# Substitutions in a minibinder against a Variovorax DUF7668 protein

The target is a DUF7668 domain-containing protein from Variovorax, and the binder is a helical minibinder of 63 residues.

Target sequence: MNDEFRAQAYKLLSEFIRAISQDDRQELKNQFNVSEALAEEIQEMVREYYPNEKFSLGIAPFESAFSTEKSKRPNIEFFEMNDSSRWGAECVLWINNKPSEPILHVELFGQTSNLKLQYKYIGS

Starting binder sequence: MTAEERKAILKPMKRFLVRLLIRIQDGTYTPEQRAAAEEAEDTADEMLRIVLELEKEVKAAEQ

Computed backbone of the complex, before any changes:
Amino acid sequence: MNDEFRAQAYKLLSEFIRAISQDDRQELKNQFNVSEALAEEIQEMVREYYPNEKFSLGIAPFESAFSTEKSKRPNIEFFEMNDSSRWGAECVLWINNKPSEPILHVELFGQTSNLKLQYKYIGS
Amino acid sequence: MTAEERKAILKPMKRFLVRLLIRIQDGTYTPEQRAAAEEAEDTADEMLRIVLELEKEVKAAEQ
């Protein structure tokens, strides 16, 4: 995994989670091809994990996101998919600046200079 | 039909439509197939919207 890919993937994951946190339906649709209906379903799943109305959704800081020093599982992990030019990514969601239970699952594809993200699911 | 019975029908429908929508979006299409894939995506999205509205109606009726 080269450093440019890692940086671009982190940028996309950050942008995606920010769009979910802000419920930015325009960005979700235009940048991530997430329809209004799918965006509403994602919000329902997030609310199931975090029923408290007051929370801040995020991901691990870039400098520590890929480290296993504090945990056997890194906060962000990539894996190459055998039958496509795609990478899978698993990204621990953070609530109020702390790692939490749900994991975002996405696929990353395209050229590193213009990387794309496809949402798959959020779950444990 | 009770609220619980309505939820039990709607939940698997929602799960199926979410998975279907994502698989359509994730597919590889020739230029000739693209218009059909877009129509299938729009249809699945509309169905998901309807299921979400029905779930909201069930939830509102419980209050």

The site pairs a target helix bearing Ala37, Leu38, Glu40 and Glu41 with a strand bearing Gln118, Tyr119 and Lys120. The binder's first helix spans both, while its second lies against target Ser35, Ala37 and Glu40. All structures and binding effects are computed rather than measured. Substituted residues always belong to the binder.

## Tryptophan in place of Val18

The sequence containing tryptophan in place of Val18 is predicted to bind the target far more loosely. Valine, in the first helix, rests against target Leu38 and Glu41, whereas the variant has no reliable docked arrangement. The indole ring is probably too large for this space.

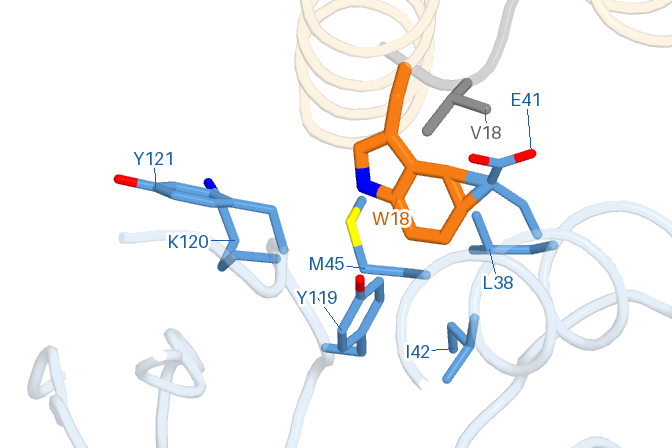
Tryptophan (orange) in place of Val18 (gray), with target residues in blue, including Leu38, Glu41 and Tyr119. Here and below, any dashes link polar atoms that lie close in one sampled model; the discussion ignores those that don't recur across predictions.

## Histidine in place of Lys14, asparagine in place of Lys56

The modelled complex with histidine at 14 and asparagine at 56 is much weaker than the starting one. Lys14 forms a salt bridge with target Glu41, and Lys56 grazes target Glu40. The variant cannot be placed confidently, perhaps because it sheds positive charge opposite an acidic surface.

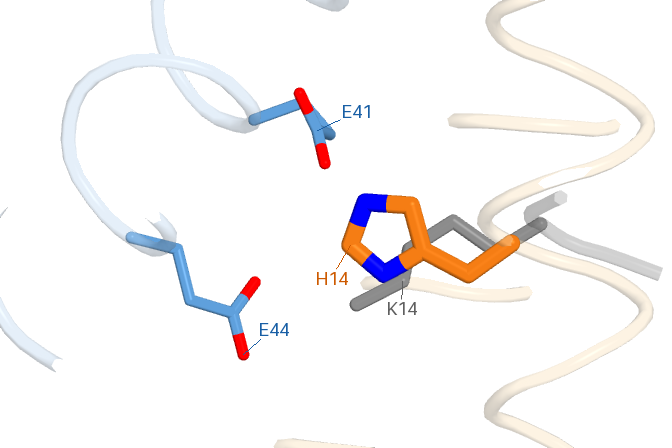
Histidine in place of Lys14, with target Glu41 and Glu44.

## Aspartate in place of Glu41, tyrosine in place of Arg49

With aspartate at 41 and tyrosine at 49, the binder is expected to bind much less avidly. The original second-helix residues only brush target Asn33 and Ala37, respectively, so their contacts do not explain why the variant lacks a dependable pose.

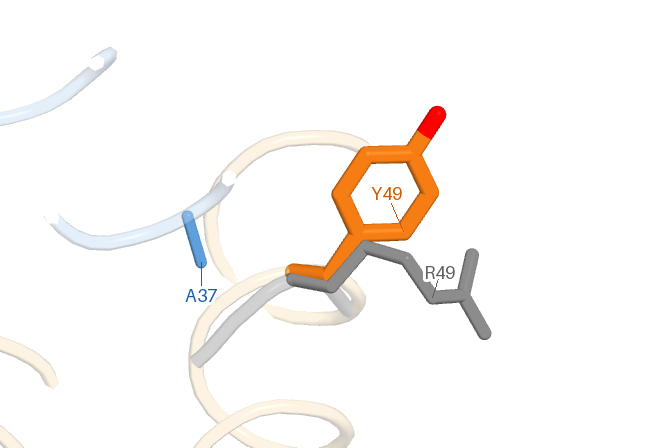
Tyrosine in place of Arg49, overlaid on the earlier design's pose, with target Ala37.

## Methionine in place of Leu48

The sequence containing methionine at 48 is predicted to bind far more loosely. Leu48, in the second helix, sits against target Ala37, while the variant's placement is uncertain. Both side chains are hydrophobic, which suggests that leucine's branched shape matters.

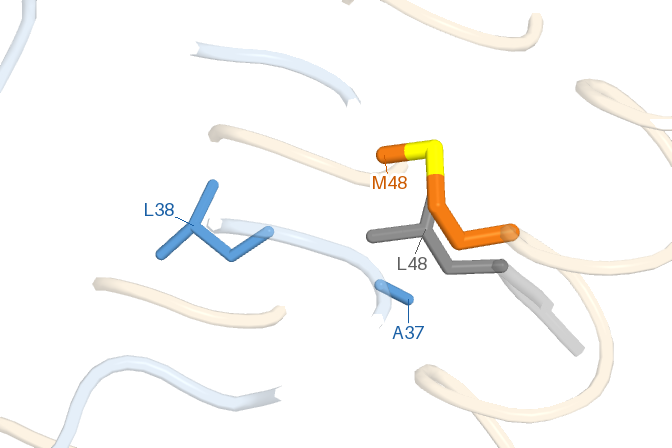
Methionine in place of Leu48, with target Ala37 and Leu38.

## Glutamate in place of Asp26, lysine in place of Thr28

The modelled complex with glutamate at 26 and lysine at 28 is tighter than the starting one, and both substitutions are carried forward. At the end of the first helix, Glu26 keeps aspartate's salt bridge to target Lys120, loses that to Arg86 and adds packing against Gln118, still near the like-charged Glu107. In the loop, Lys28 just reaches target Asp83, where threonine had no lasting contact. Binder Leu21 also meets target Leu38. Neither substitution can be credited alone.

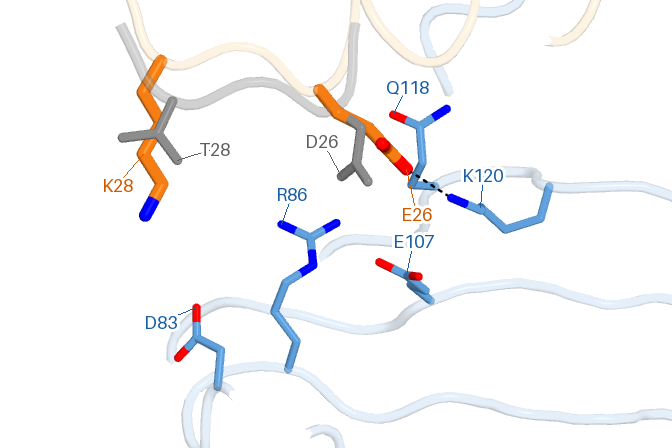
Glutamate in place of Asp26 and lysine in place of Thr28, with target Asp83, Arg86, Glu107, Gln118 and Lys120.

## Threonine in place of Lys28, glutamate in place of Asp45

With threonine restored at 28 and glutamate at 45, the binder is expected to bind much less avidly. No reliable pose remains. Lengthening Asp45 may disturb its hydrogen bond from the second helix to target Ser35, although Lys28's light contact with target Asp83 is removed at the same time.

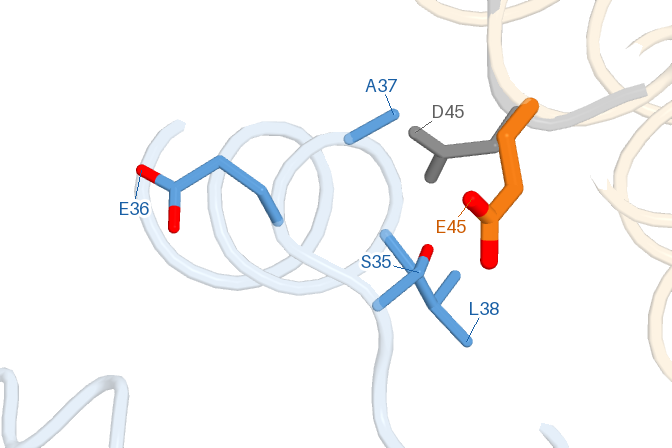
Glutamate in place of Asp45, with target Ser35, Glu36, Ala37 and Leu38.

## Arginine in place of Lys14

The sequence containing arginine at 14 is predicted to bind more tightly and becomes the best design so far. By this stage Lys14 only packs against target Glu41. Arginine keeps that contact and forms salt bridges with target Glu41 and Glu48, plausibly because its broad guanidinium group can span the carboxylates.

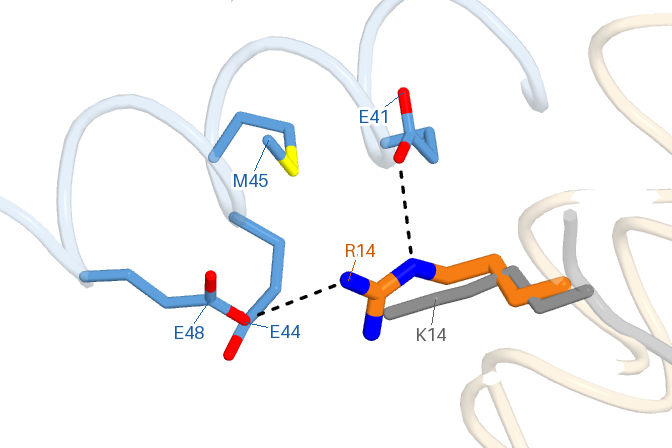
Arginine in place of Lys14, with target Glu41, Glu44, Met45 and Glu48.

## Proline in place of Thr30

The modelled complex with proline at 30 is far weaker than that of the best design so far. This loop threonine has no persistent target contact, so lost contacts cannot explain the variant's uncertain docking. Proline may distort the backbone between the helices.

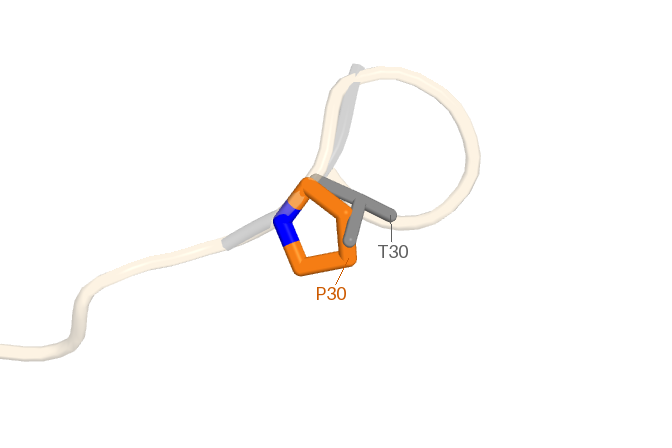
Proline in place of Thr30, overlaid on the earlier design's pose, with no target residue near enough to draw.

## Alanine in place of Val18, valine in place of Ala44

With alanine at 18 and valine at 44, the binder is expected to bind more avidly, and both are retained. Ala18 still touches target Glu41 but no longer Leu38, while position 44, in the second helix, stays off the target. Binder Arg15 gains packing against target Met45, and binder Ile22 against target Leu38. In exchange, binder Gln25 loses hydrogen bonds to target Asn33 and Gln118, and binder Leu52 leaves target Glu41. The helices may be resettling, through either substitution or both.

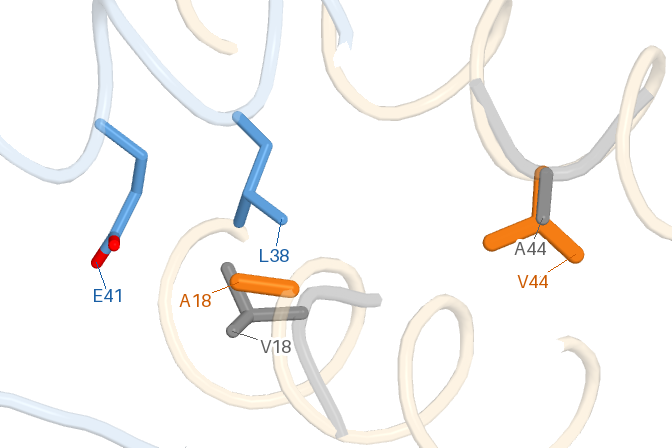
Alanine in place of Val18 and valine in place of Ala44, with target Leu38 and Glu41.

## Alanine in place of Arg23

The sequence containing alanine at 23 is predicted to bind with essentially unchanged tightness. Neither side chain engages the target from this first-helix position, and arginine stays.

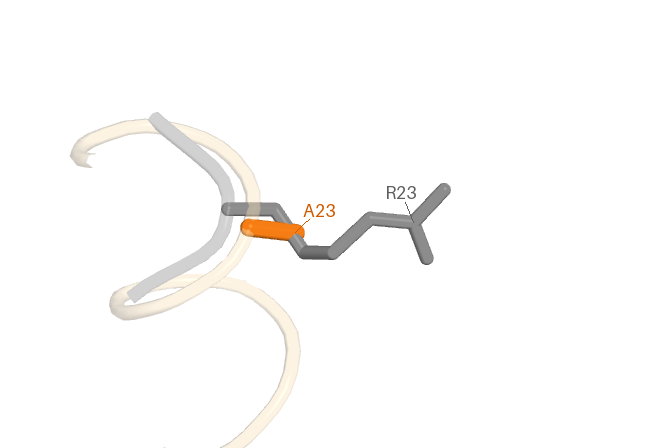
Alanine in place of Arg23, with no target residue near enough to draw.

## Glutamate in place of Ile22

The modelled complex with glutamate at 22 is much weaker than that of the best design so far. Isoleucine, in the first helix, nestles against target Leu38, Tyr119 and Lys120, of which glutamate keeps only Lys120. Placing a charge in this largely nonpolar patch probably costs more than is gained by a new hydrogen bond from binder Arg15 to the backbone of target Ile122.

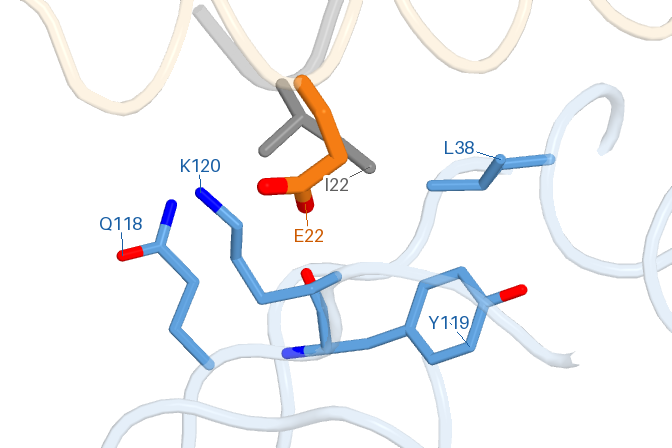
Glutamate in place of Ile22, with target Leu38, Gln118, Tyr119 and Lys120.

## Threonine in place of Ile22

With threonine at 22, the binder is expected to bind more avidly, and the substitution is kept. Threonine preserves isoleucine's packing partners and adds a hydrogen bond to the backbone of target Lys120. Branched and uncharged, it apparently suits the patch while offering the strand a hydroxyl. Binder Arg19 and Leu21 gain packing against target Lys120 and Leu38, respectively, although binder Glu26 loses its Lys120 salt bridge and Gln118 contact.

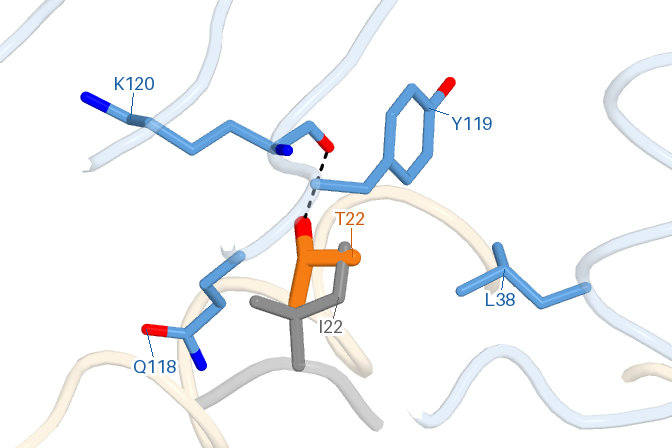
Threonine in place of Ile22, with target Leu38, Gln118, Tyr119 and Lys120.

## Methionine in place of Glu26, tyrosine in place of Leu52

The sequence containing methionine at 26 and tyrosine at 52 is predicted to bind far more loosely. Methionine removes the like-charge pairing with target Glu107 and lies against that residue, Gln118 and Lys120. In the second helix, tyrosine keeps target Glu40 but trades Ala37 for Glu44. Binder Arg14 also loses its salt bridge to target Glu48. These losses may outweigh the new packing, but neither substitution is isolated.

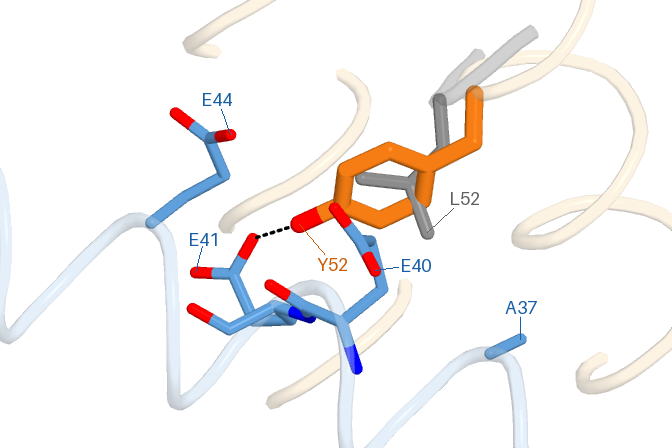
Tyrosine in place of Leu52, with target Ala37, Glu40, Glu41 and Glu44.

## Histidine in place of Lys59

The modelled complex with histidine at 59 is about as tight as that of the best design so far, so lysine stays. Histidine gives up a salt bridge to target Glu44, suggesting that this pairing, late in the second helix, contributes little.

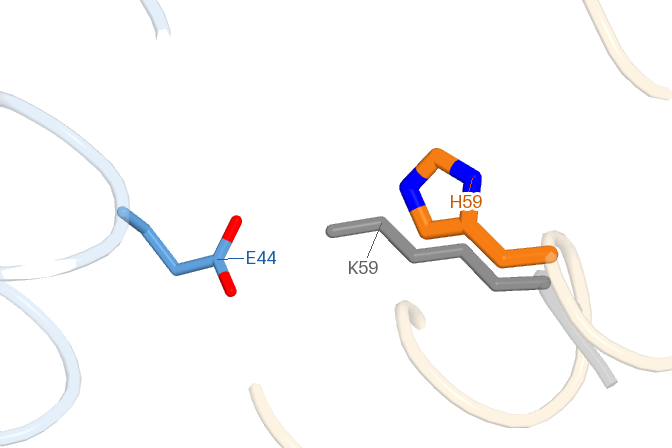
Histidine in place of Lys59, with target Glu44.

## Valine in place of Arg14

With valine at 14, the binder is expected to bind much less avidly. Valine still touches target Glu41 but loses the packing against Glu44 and the salt bridges to Glu41 and Glu48. Binder Arg15, Arg19 and Gln25 also lose contacts. A long cationic side chain here appears to anchor the first helix.

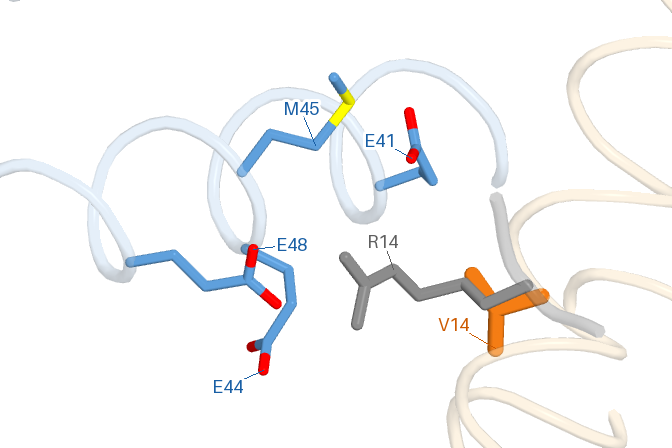
Valine in place of Arg14, with target Glu41, Glu44, Met45 and Glu48.

## Alanine in place of Gly27

The sequence containing alanine at 27 is predicted to bind about as tightly as before and is not carried forward. Neither loop residue holds a target contact, and binder Arg19 loses its packing against target Lys120 at no evident cost.

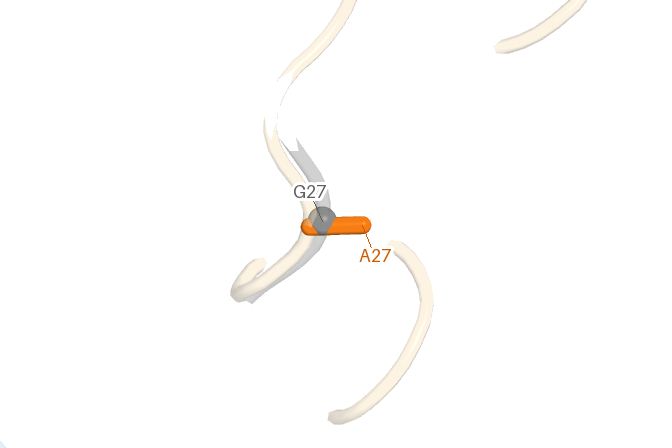
Alanine in place of Gly27, with no target residue near enough to draw.

## Tryptophan in place of Arg19, tyrosine in place of Leu48

The modelled complex with tryptophan at 19 and tyrosine at 48 is far weaker than that of the best design so far. Arg19 lies along target Lys120 and Tyr121, and Leu48 fits against target Ala37, Leu38 and Glu41. The variant cannot be docked reliably, possibly because one or both rings crowd the interface.

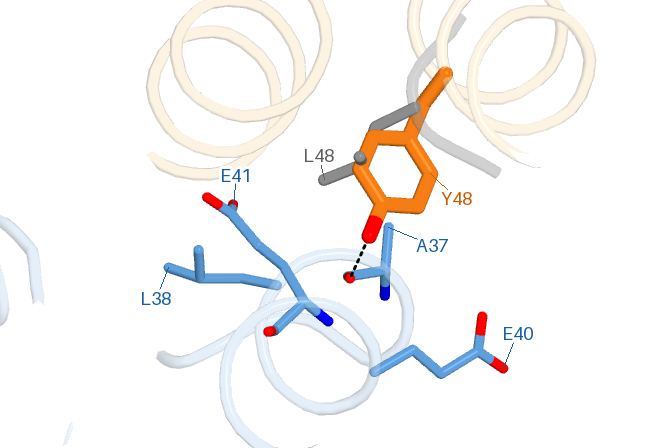
Tyrosine in place of Leu48, with target Ala37, Leu38, Glu40 and Glu41.

## The resulting design and the target's preferences

The best design overall carries Arg14, Ala18, Thr22, Glu26, Lys28 and Val44. Its interface is confidently modelled, and it is predicted to bind far more tightly than the starting design.

Final binder sequence: MTAEERKAILKPMRRFLARLLTRIQEGKYTPEQRAAAEEAEDTVDEMLRIVLELEKEVKAAEQ

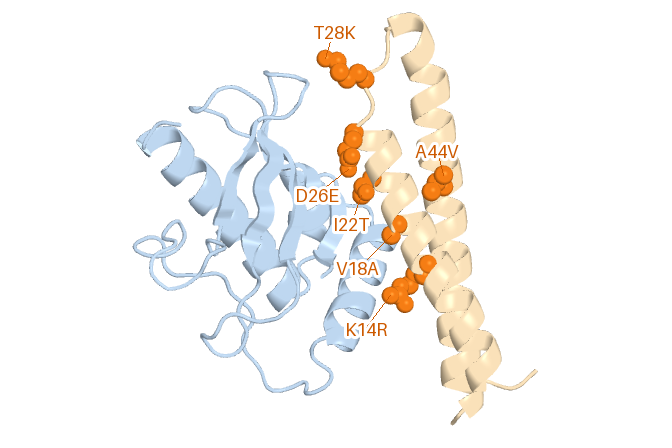
The final complex, with the target pale blue, the binder pale orange and side chains that differ from the start as orange spheres.

The predictions favor a first helix with arginine at 14, facing target Glu41 and Glu48, and a small residue at 18. At 22 they favor an uncharged, branched side chain, preferably threonine, which packs against target Leu38 and Tyr119 and hydrogen-bonds to the Lys120 backbone. In the second helix they favor keeping Leu48 against target Ala37 and, less certainly, Leu52 beside it and Asp45 at target Ser35. Binder Glu26 with Lys28, and Ala18 with Val44, are supported only as pairs, while positions 23, 27 and 59 tolerate the substitutions tried.

The predictions disfavor a bulky ring at 18, negative charge at 22, a short neutral residue at 14, methionine at 48 and proline at 30. Aromatic residues at 19, 48, 49 and 52 also warrant caution, although each appears only alongside another substitution.